A nanobody against a streptococcal DUF4160 protein

A tyrosine on a helix is the most distinctive residue of this site on the DUF4160 domain-containing protein from Streptococcus. It offers a partner both an aromatic ring to lie against and a hydroxyl for hydrogen bonding. The binder is a nanobody, altered in steps, each made on and compared with the best design so far, the incumbent. Every structure and outcome here reflects how a predictive model sees the interface, and none comes from an experiment.

Target sequence: MPTLYLNHGLRIYINNREKGHNKPHVHVLYRDEDYSFAFDGEQLAGGKLPRKQLKEVRLYLENHQDYLNELWQSDF

Starting nanobody: DVQLVESGGGLVQPGGSLRLSCAASGFTDSILTMGWFRQAPGKEREFIGAIESVIGRTYYAVSEKGRFTISRDNSKNTLYLQMNSLRPEDTAVYYCAAAEPIVLGGNEGEFDYWGQGTLVTVSS

Structure prediction before any mutation:
């Protein structure tokens, strides 16, 4: 499961077992809680992420759309 | 727990070529990005380029496209920097760096592991 981002206690990663019928998404780990977000920034699962971390996640997704789509389509 | 050792530096004439190597050892299974930086005397450390190991993309500083090529061996334990058409202004200490996550830019703060550097001197 490649780590895409690791900063400020925030880990964003992608799980290659979830491709197929799933909407493209990333996982976010923060303080031992797991969240998931679509590449457009929509939260798909998990509880409430604090405001600073939510902005950090959404900024990452906004800035890396092309890479995320390429990675999702790749065989890793 | 991850160690990086650069080699291949030395004295080379302008217009020459040189290949640097970086051997990675220790707990390298989680390392997804390896890259090269350099620091000329009296200047700040500057990004050259990096390679990420998930889809194999290389990323270069805009100024270094065309003369320098980054590659990784089949074992993914050794990083290379091929430098061609060398100029006196390429004189610097060259550093290997590594990061656990995919790093998509040249921000040195995102690299957690650093080698000791290898000196390259380009002089007639």

Numbering runs sequentially along each chain and follows no antibody scheme. The tyrosine is target Y67, and H64, E70 and L71 share its helical surface. The site also takes in the target's N-terminal loop (P2, T3), the strand that follows (L4, Y5, L6) and the loop residue F76.

In the starting nanobody, E52 of CDR2 hydrogen-bonds to Y67, while I55 and R57 lie against the same tyrosine and V54 meets P2, L71 and F76. L32 of CDR1 touches P2 and T3. In CDR3, E100 forms a salt bridge with target R11, P101 and I102 follow the N-terminal segment, and L104 rests on H64 and Y67.

The first step, I102V in CDR3, is predicted to stabilize the complex. Both residues make a backbone-to-backbone hydrogen bond with target T3 and pack against Y67, so the contacts do not explain the gain. Valine keeps the β-branched shape with one carbon fewer and may simply fit more easily. V102 is carried forward.

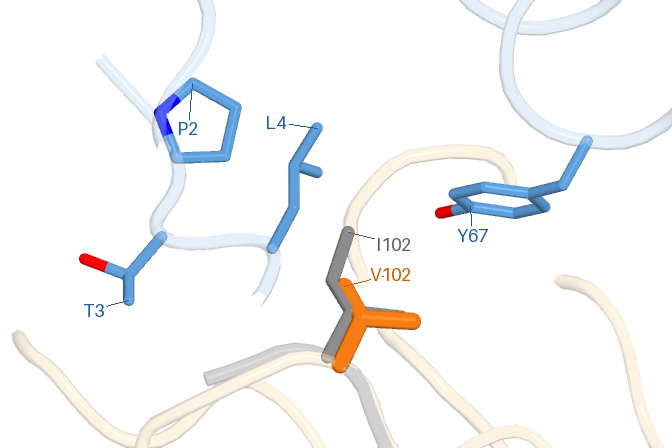
Binder substitution I102V, with the old side chain in gray, the new one in orange, and target P2, T3, L4 and Y67 in blue. The close-ups each come from a single predicted structure, whose polar contacts are dashed; some don't hold up in repeat predictions, and the text doesn't count them.

The second step pairs L32F in CDR1 with P101A in CDR3, and the design scores above the incumbent. Phenylalanine covers target P2 and T3 as leucine does, while alanine keeps proline's contacts with T3 and Y5 but gives up L6. An aromatic face often sits well on a proline ring, and alanine frees a backbone that proline constrains. Either could account for the gain, and both substitutions are kept.

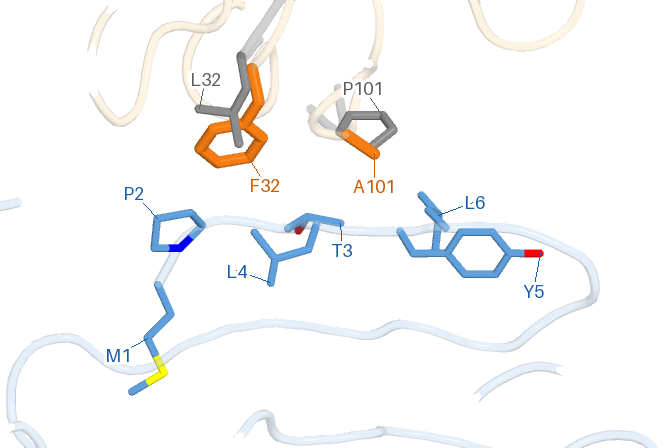
Binder substitutions L32F and P101A beside the target segment from M1 to L6.

In the third step, E52L and R57Y together in CDR2 are predicted to destabilize the complex greatly. In the incumbent, E52 hydrogen-bonds to target Y67, and R57 lies on that ring while forming a salt bridge with E70. The variant removes both charges and cannot be placed reliably on the target, so its contacts are unknown. This step alone cannot divide the blame, and neither substitution is kept.

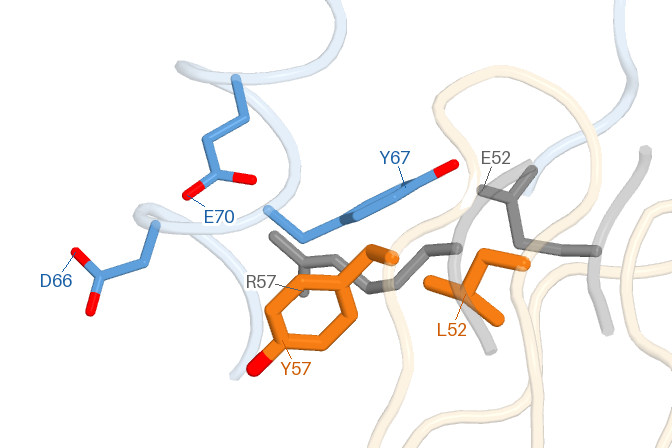
Binder substitutions E52L and R57Y with target D66, Y67 and E70.

The fourth step, R57N alone, scores about level with the incumbent. The shorter, neutral asparagine loses the packing on target Y67 and replaces the salt bridge to E70 with a hydrogen bond. A positive charge therefore seems dispensable here, at least when a small polar group still reaches the carboxylate. With nothing gained, R57 stays.

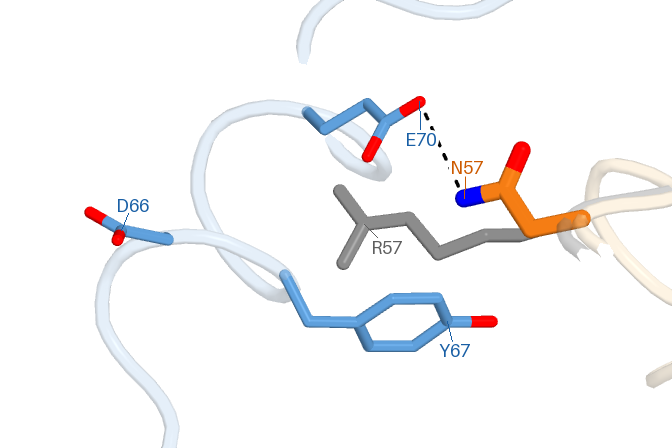
Binder substitution R57N with target D66, Y67 and E70.

The fifth step makes E52L by itself, and the result scores far below the incumbent. Leucine is close to glutamate in size but its side chain cannot accept a hydrogen bond from target Y67, and no dependable binding arrangement emerges. The likely inference is that this polar contact helps to position CDR2. E52L is thus enough to account for the loss in the third step, and glutamate is retained.

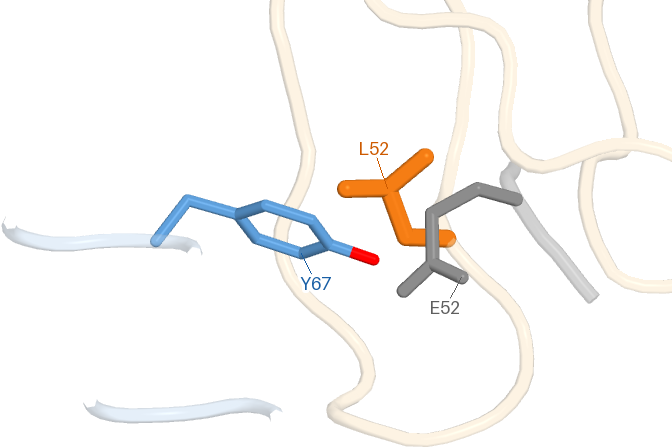
Binder substitution E52L next to target Y67.

The sixth step combines E52V with I55L and is predicted to destabilize the complex severely. Binder I55 lies against target Y67, E70 and L71 in the incumbent, but the variant's position is too uncertain for a comparison. Valine, like leucine, offers the Y67 hydroxyl no partner, which fits the previous result. Any separate effect of I55L is hidden, and the incumbent stands.

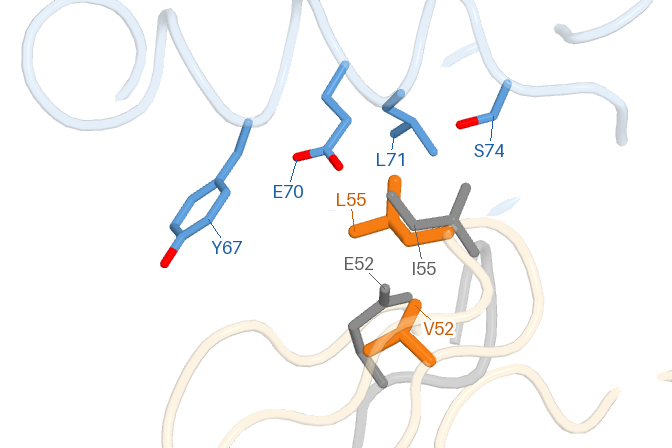
Binder substitutions E52V and I55L with target Y67, E70, L71 and S74.

With V54G in CDR2 and L104I in CDR3, the seventh step scores far below the incumbent. V54 sits in a nonpolar patch made by target P2, L71 and F76, and L104 leans on Y67. No trustworthy pose is found for the variant. Glycine would leave that patch uncovered and loosen the loop, while isoleucine would change the shape presented to the tyrosine. Either may be responsible, and both are dropped.

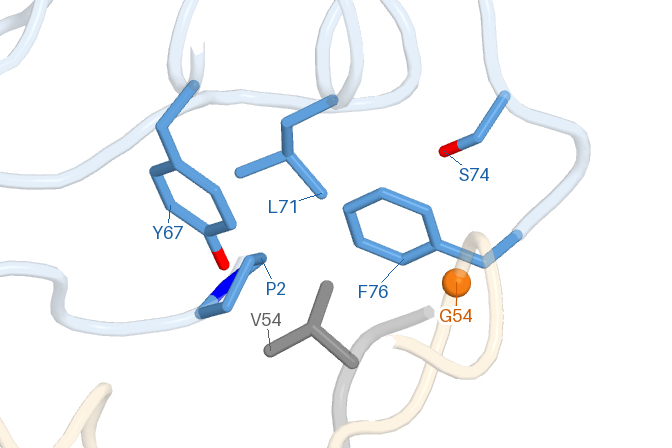
Binder substitution V54G among target P2, Y67, L71, S74 and F76.

The eighth step joins the reversion F32L to L104I, and a large destabilization is predicted. Leucine at binder position 32 holds target P2 but loses T3. Isoleucine at 104 touches H64 as well as Y67, so reaching more of the target is no assurance of a better fit. Thinner cover of the N-terminal loop is a plausible cause, as is branching closer to the CDR3 backbone. The incumbent keeps F32 and L104.

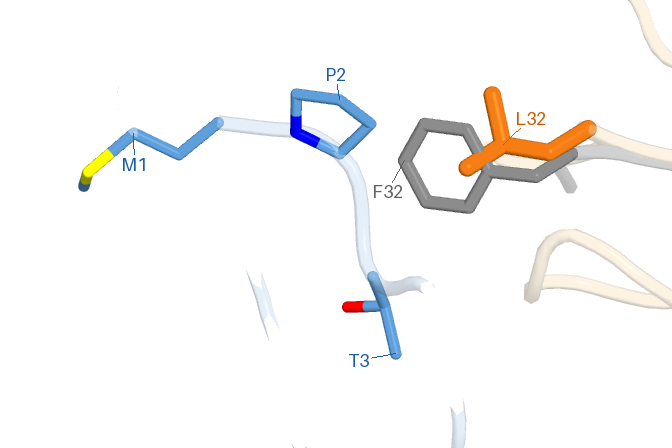
Binder substitution F32L beside target M1, P2 and T3.

A101L, the ninth step, scores far below the incumbent. Alanine contacts target T3 and Y5, whereas leucine contacts T3 and L6, and elsewhere binder F32 loses its hold on T3. This suggests that the branched side chain shifts how the nanobody sits along the target strand, with effects that spread from CDR3 to CDR1. A101 remains.

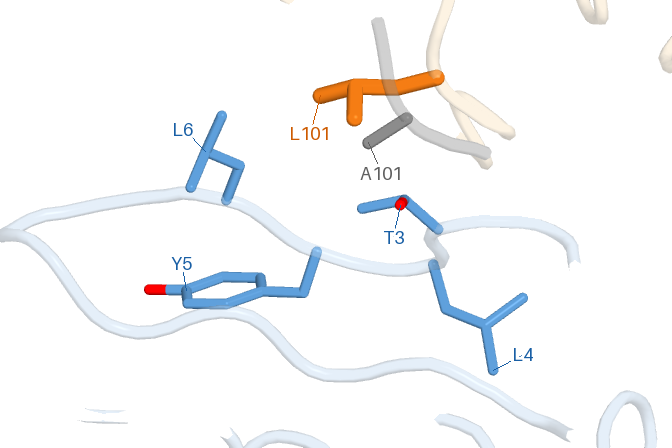
Binder substitution A101L along target T3, L4, Y5 and L6.

The tenth step introduces R57K in CDR2 and F111Y in CDR3, a pair predicted to stabilize the complex. Lysine preserves the salt bridge with target E70 and the contact with Y67, and it also packs against E70, perhaps because its slimmer end settles closer to the helix. Binder residue 111 has no persistent contact with the target as either phenylalanine or tyrosine. The visible change is at 57, but an indirect effect of Y111 on CDR3 cannot be excluded. Both join the incumbent.

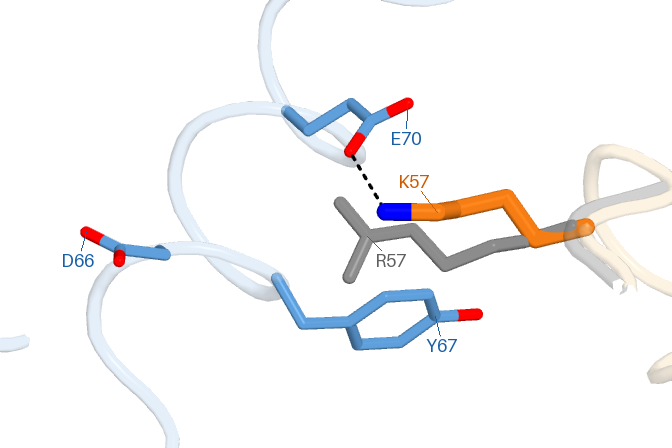
Binder substitution R57K with target D66, Y67 and E70.

In the eleventh step, K57Y scores below the new incumbent. Tyrosine still packs against target Y67 and E70, but a hydrogen bond to E70 replaces the salt bridge. Lost charge is unlikely to be the whole explanation, since neutral asparagine does about as well as arginine. The rigid, bulky ring may also suit this surface less well than a flexible chain. K57 is retained.

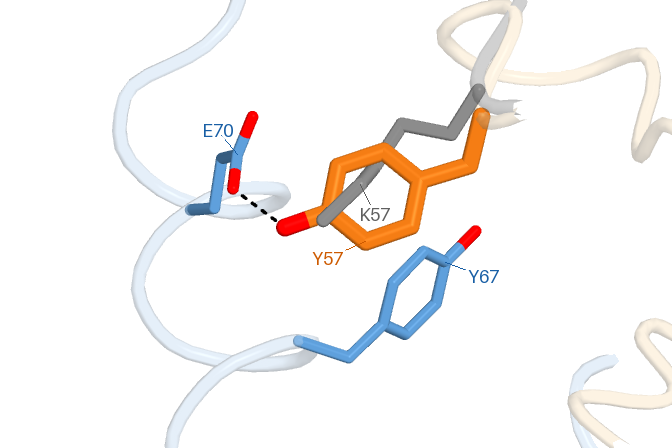
Binder substitution K57Y beside target Y67 and E70.

The twelfth step, E52N with I55L, is predicted to destabilize the complex greatly. The incumbent's E52 hydrogen-bonds to target Y67 and its I55 rests on Y67 and E70, while the variant yields no reliable placement. Asparagine can form hydrogen bonds but is shorter than glutamate and uncharged, so polarity alone may not be enough. That reading is tentative because I55L is again present. Neither substitution is adopted.

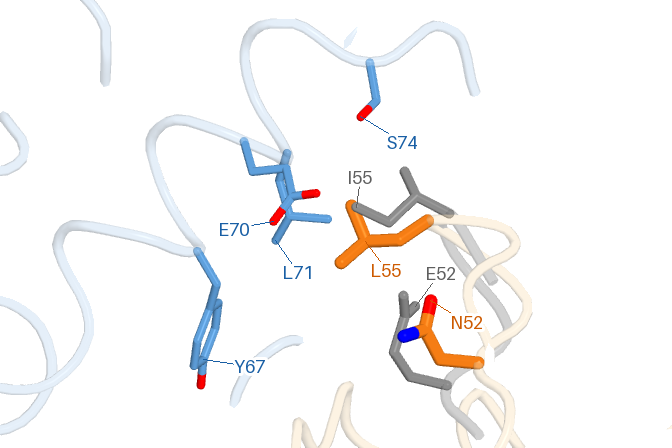
Binder substitutions E52N and I55L with target Y67, E70, L71 and S74.

The thirteenth step, A101Y, leaves predicted stability essentially unchanged. Tyrosine keeps alanine's contacts with target T3 and Y5 and adds L4 and L6, to no evident benefit. Bulk alone therefore cannot explain the result for leucine. A flat ring may lie along the strand and preserve the Y5 contact where a forked side chain does not. The incumbent keeps alanine.

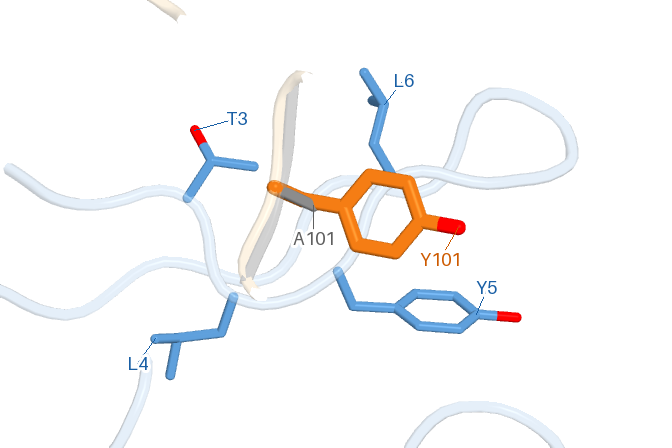
Binder substitution A101Y along target T3, L4, Y5 and L6.

The fourteenth step repeats F32L with L104I, now alongside K57 and Y111, and scores far below the incumbent. L32 again touches target P2 without T3, and this time binder A101 also loses Y5. Position 104 contacts H64 and Y67 with either side chain. The visible losses lie along the target's N-terminal segment, which hints at a role for the phenylalanine without isolating it. The pair is discarded.

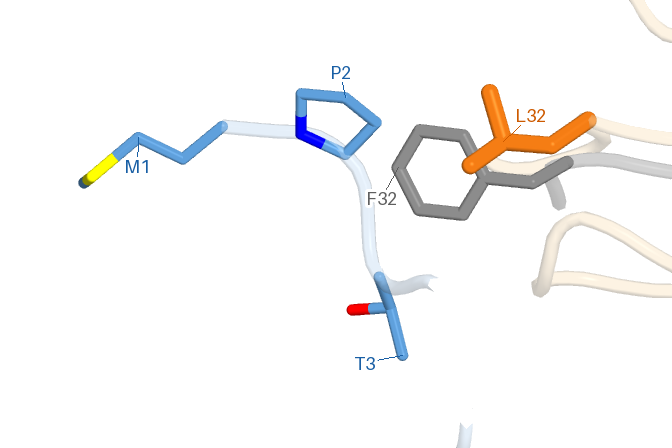
Binder substitution F32L with target M1, P2 and T3.

V54I and the reversion V102I make up the fifteenth step, for which a large destabilization is predicted. The contacts offer no explanation: residue 54 still meets target P2, L71 and F76, and residue 102 keeps its backbone bond to T3 and its packing on L4 and Y67. Each substitution adds a carbon, possibly where there is little room. The first step already favors valine at 102, but the share due to V54I is unknown. Both valines stay.

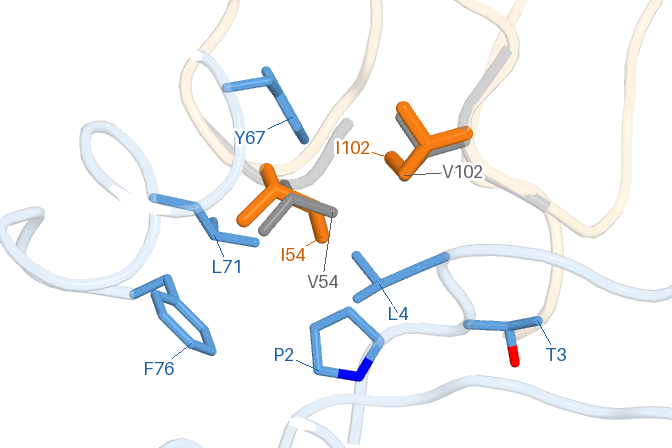
Binder substitutions V54I and V102I among target P2, T3, L4, Y67, L71 and F76.

The sixteenth step makes V102L and L104S in CDR3 and scores far below the incumbent. V102 links target T3 and L4 with Y67, and L104 covers H64 and Y67, but the variant has no credible pose in which to check those contacts. Leucine may crowd position 102, and the small, polar serine would remove nonpolar cover from the helix. The two effects cannot be separated, and neither substitution is kept.

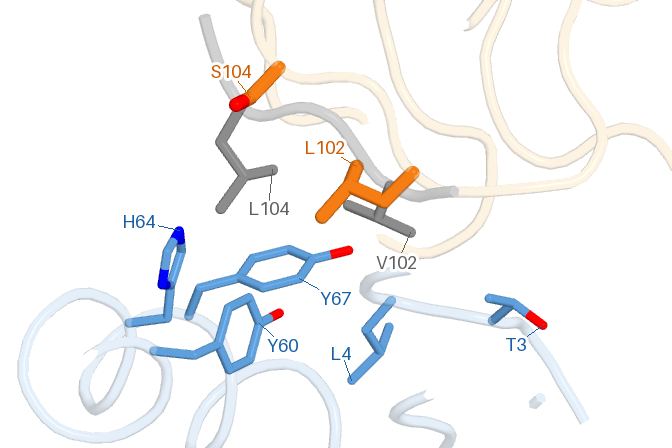
Binder substitutions V102L and L104S with target T3, L4, Y60, H64 and Y67.

The best design overall is the incumbent from the tenth step, carrying L32F, R57K, P101A, I102V and F111Y. It scores far above the starting nanobody, and its interface is predicted with confidence.

Final nanobody: DVQLVESGGGLVQPGGSLRLSCAASGFTDSIFTMGWFRQAPGKEREFIGAIESVIGKTYYAVSEKGRFTISRDNSKNTLYLQMNSLRPEDTAVYYCAAAEAVVLGGNEGEYDYWGQGTLVTVSS

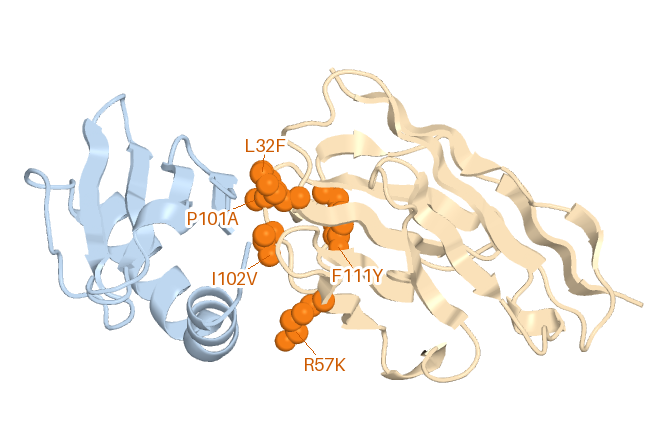
The whole final complex, with the target in pale blue, the binder in pale orange and the side chains that differ from the start as orange spheres.

The predictions favor a binder that surrounds target Y67 with nonpolar surface while giving it a hydrogen-bond partner. Glutamate at binder position 52 is that partner, and every design lacking it fares far worse. Around it, the favored set is V54, I55, V102 and L104, with the backbone of 102 bonded to target T3. Valine's advantage over isoleucine at 102 is shown directly, whereas the preferences at 54, 55 and 104 rest on paired substitutions.

Along the target's N-terminal segment, the predictions favor phenylalanine at binder position 32, covering P2 and T3, together with a residue at 101 that keeps contact with Y5, whether alanine or tyrosine. Opposite target E70, they favor a polar, nonaromatic side chain at 57, with lysine best in the company of Y111. They argue against leucine at 52 or 101, against tyrosine at 57, and against assuming that similar aliphatic side chains are interchangeable, since designs that touch the same target residues can differ greatly in predicted stability.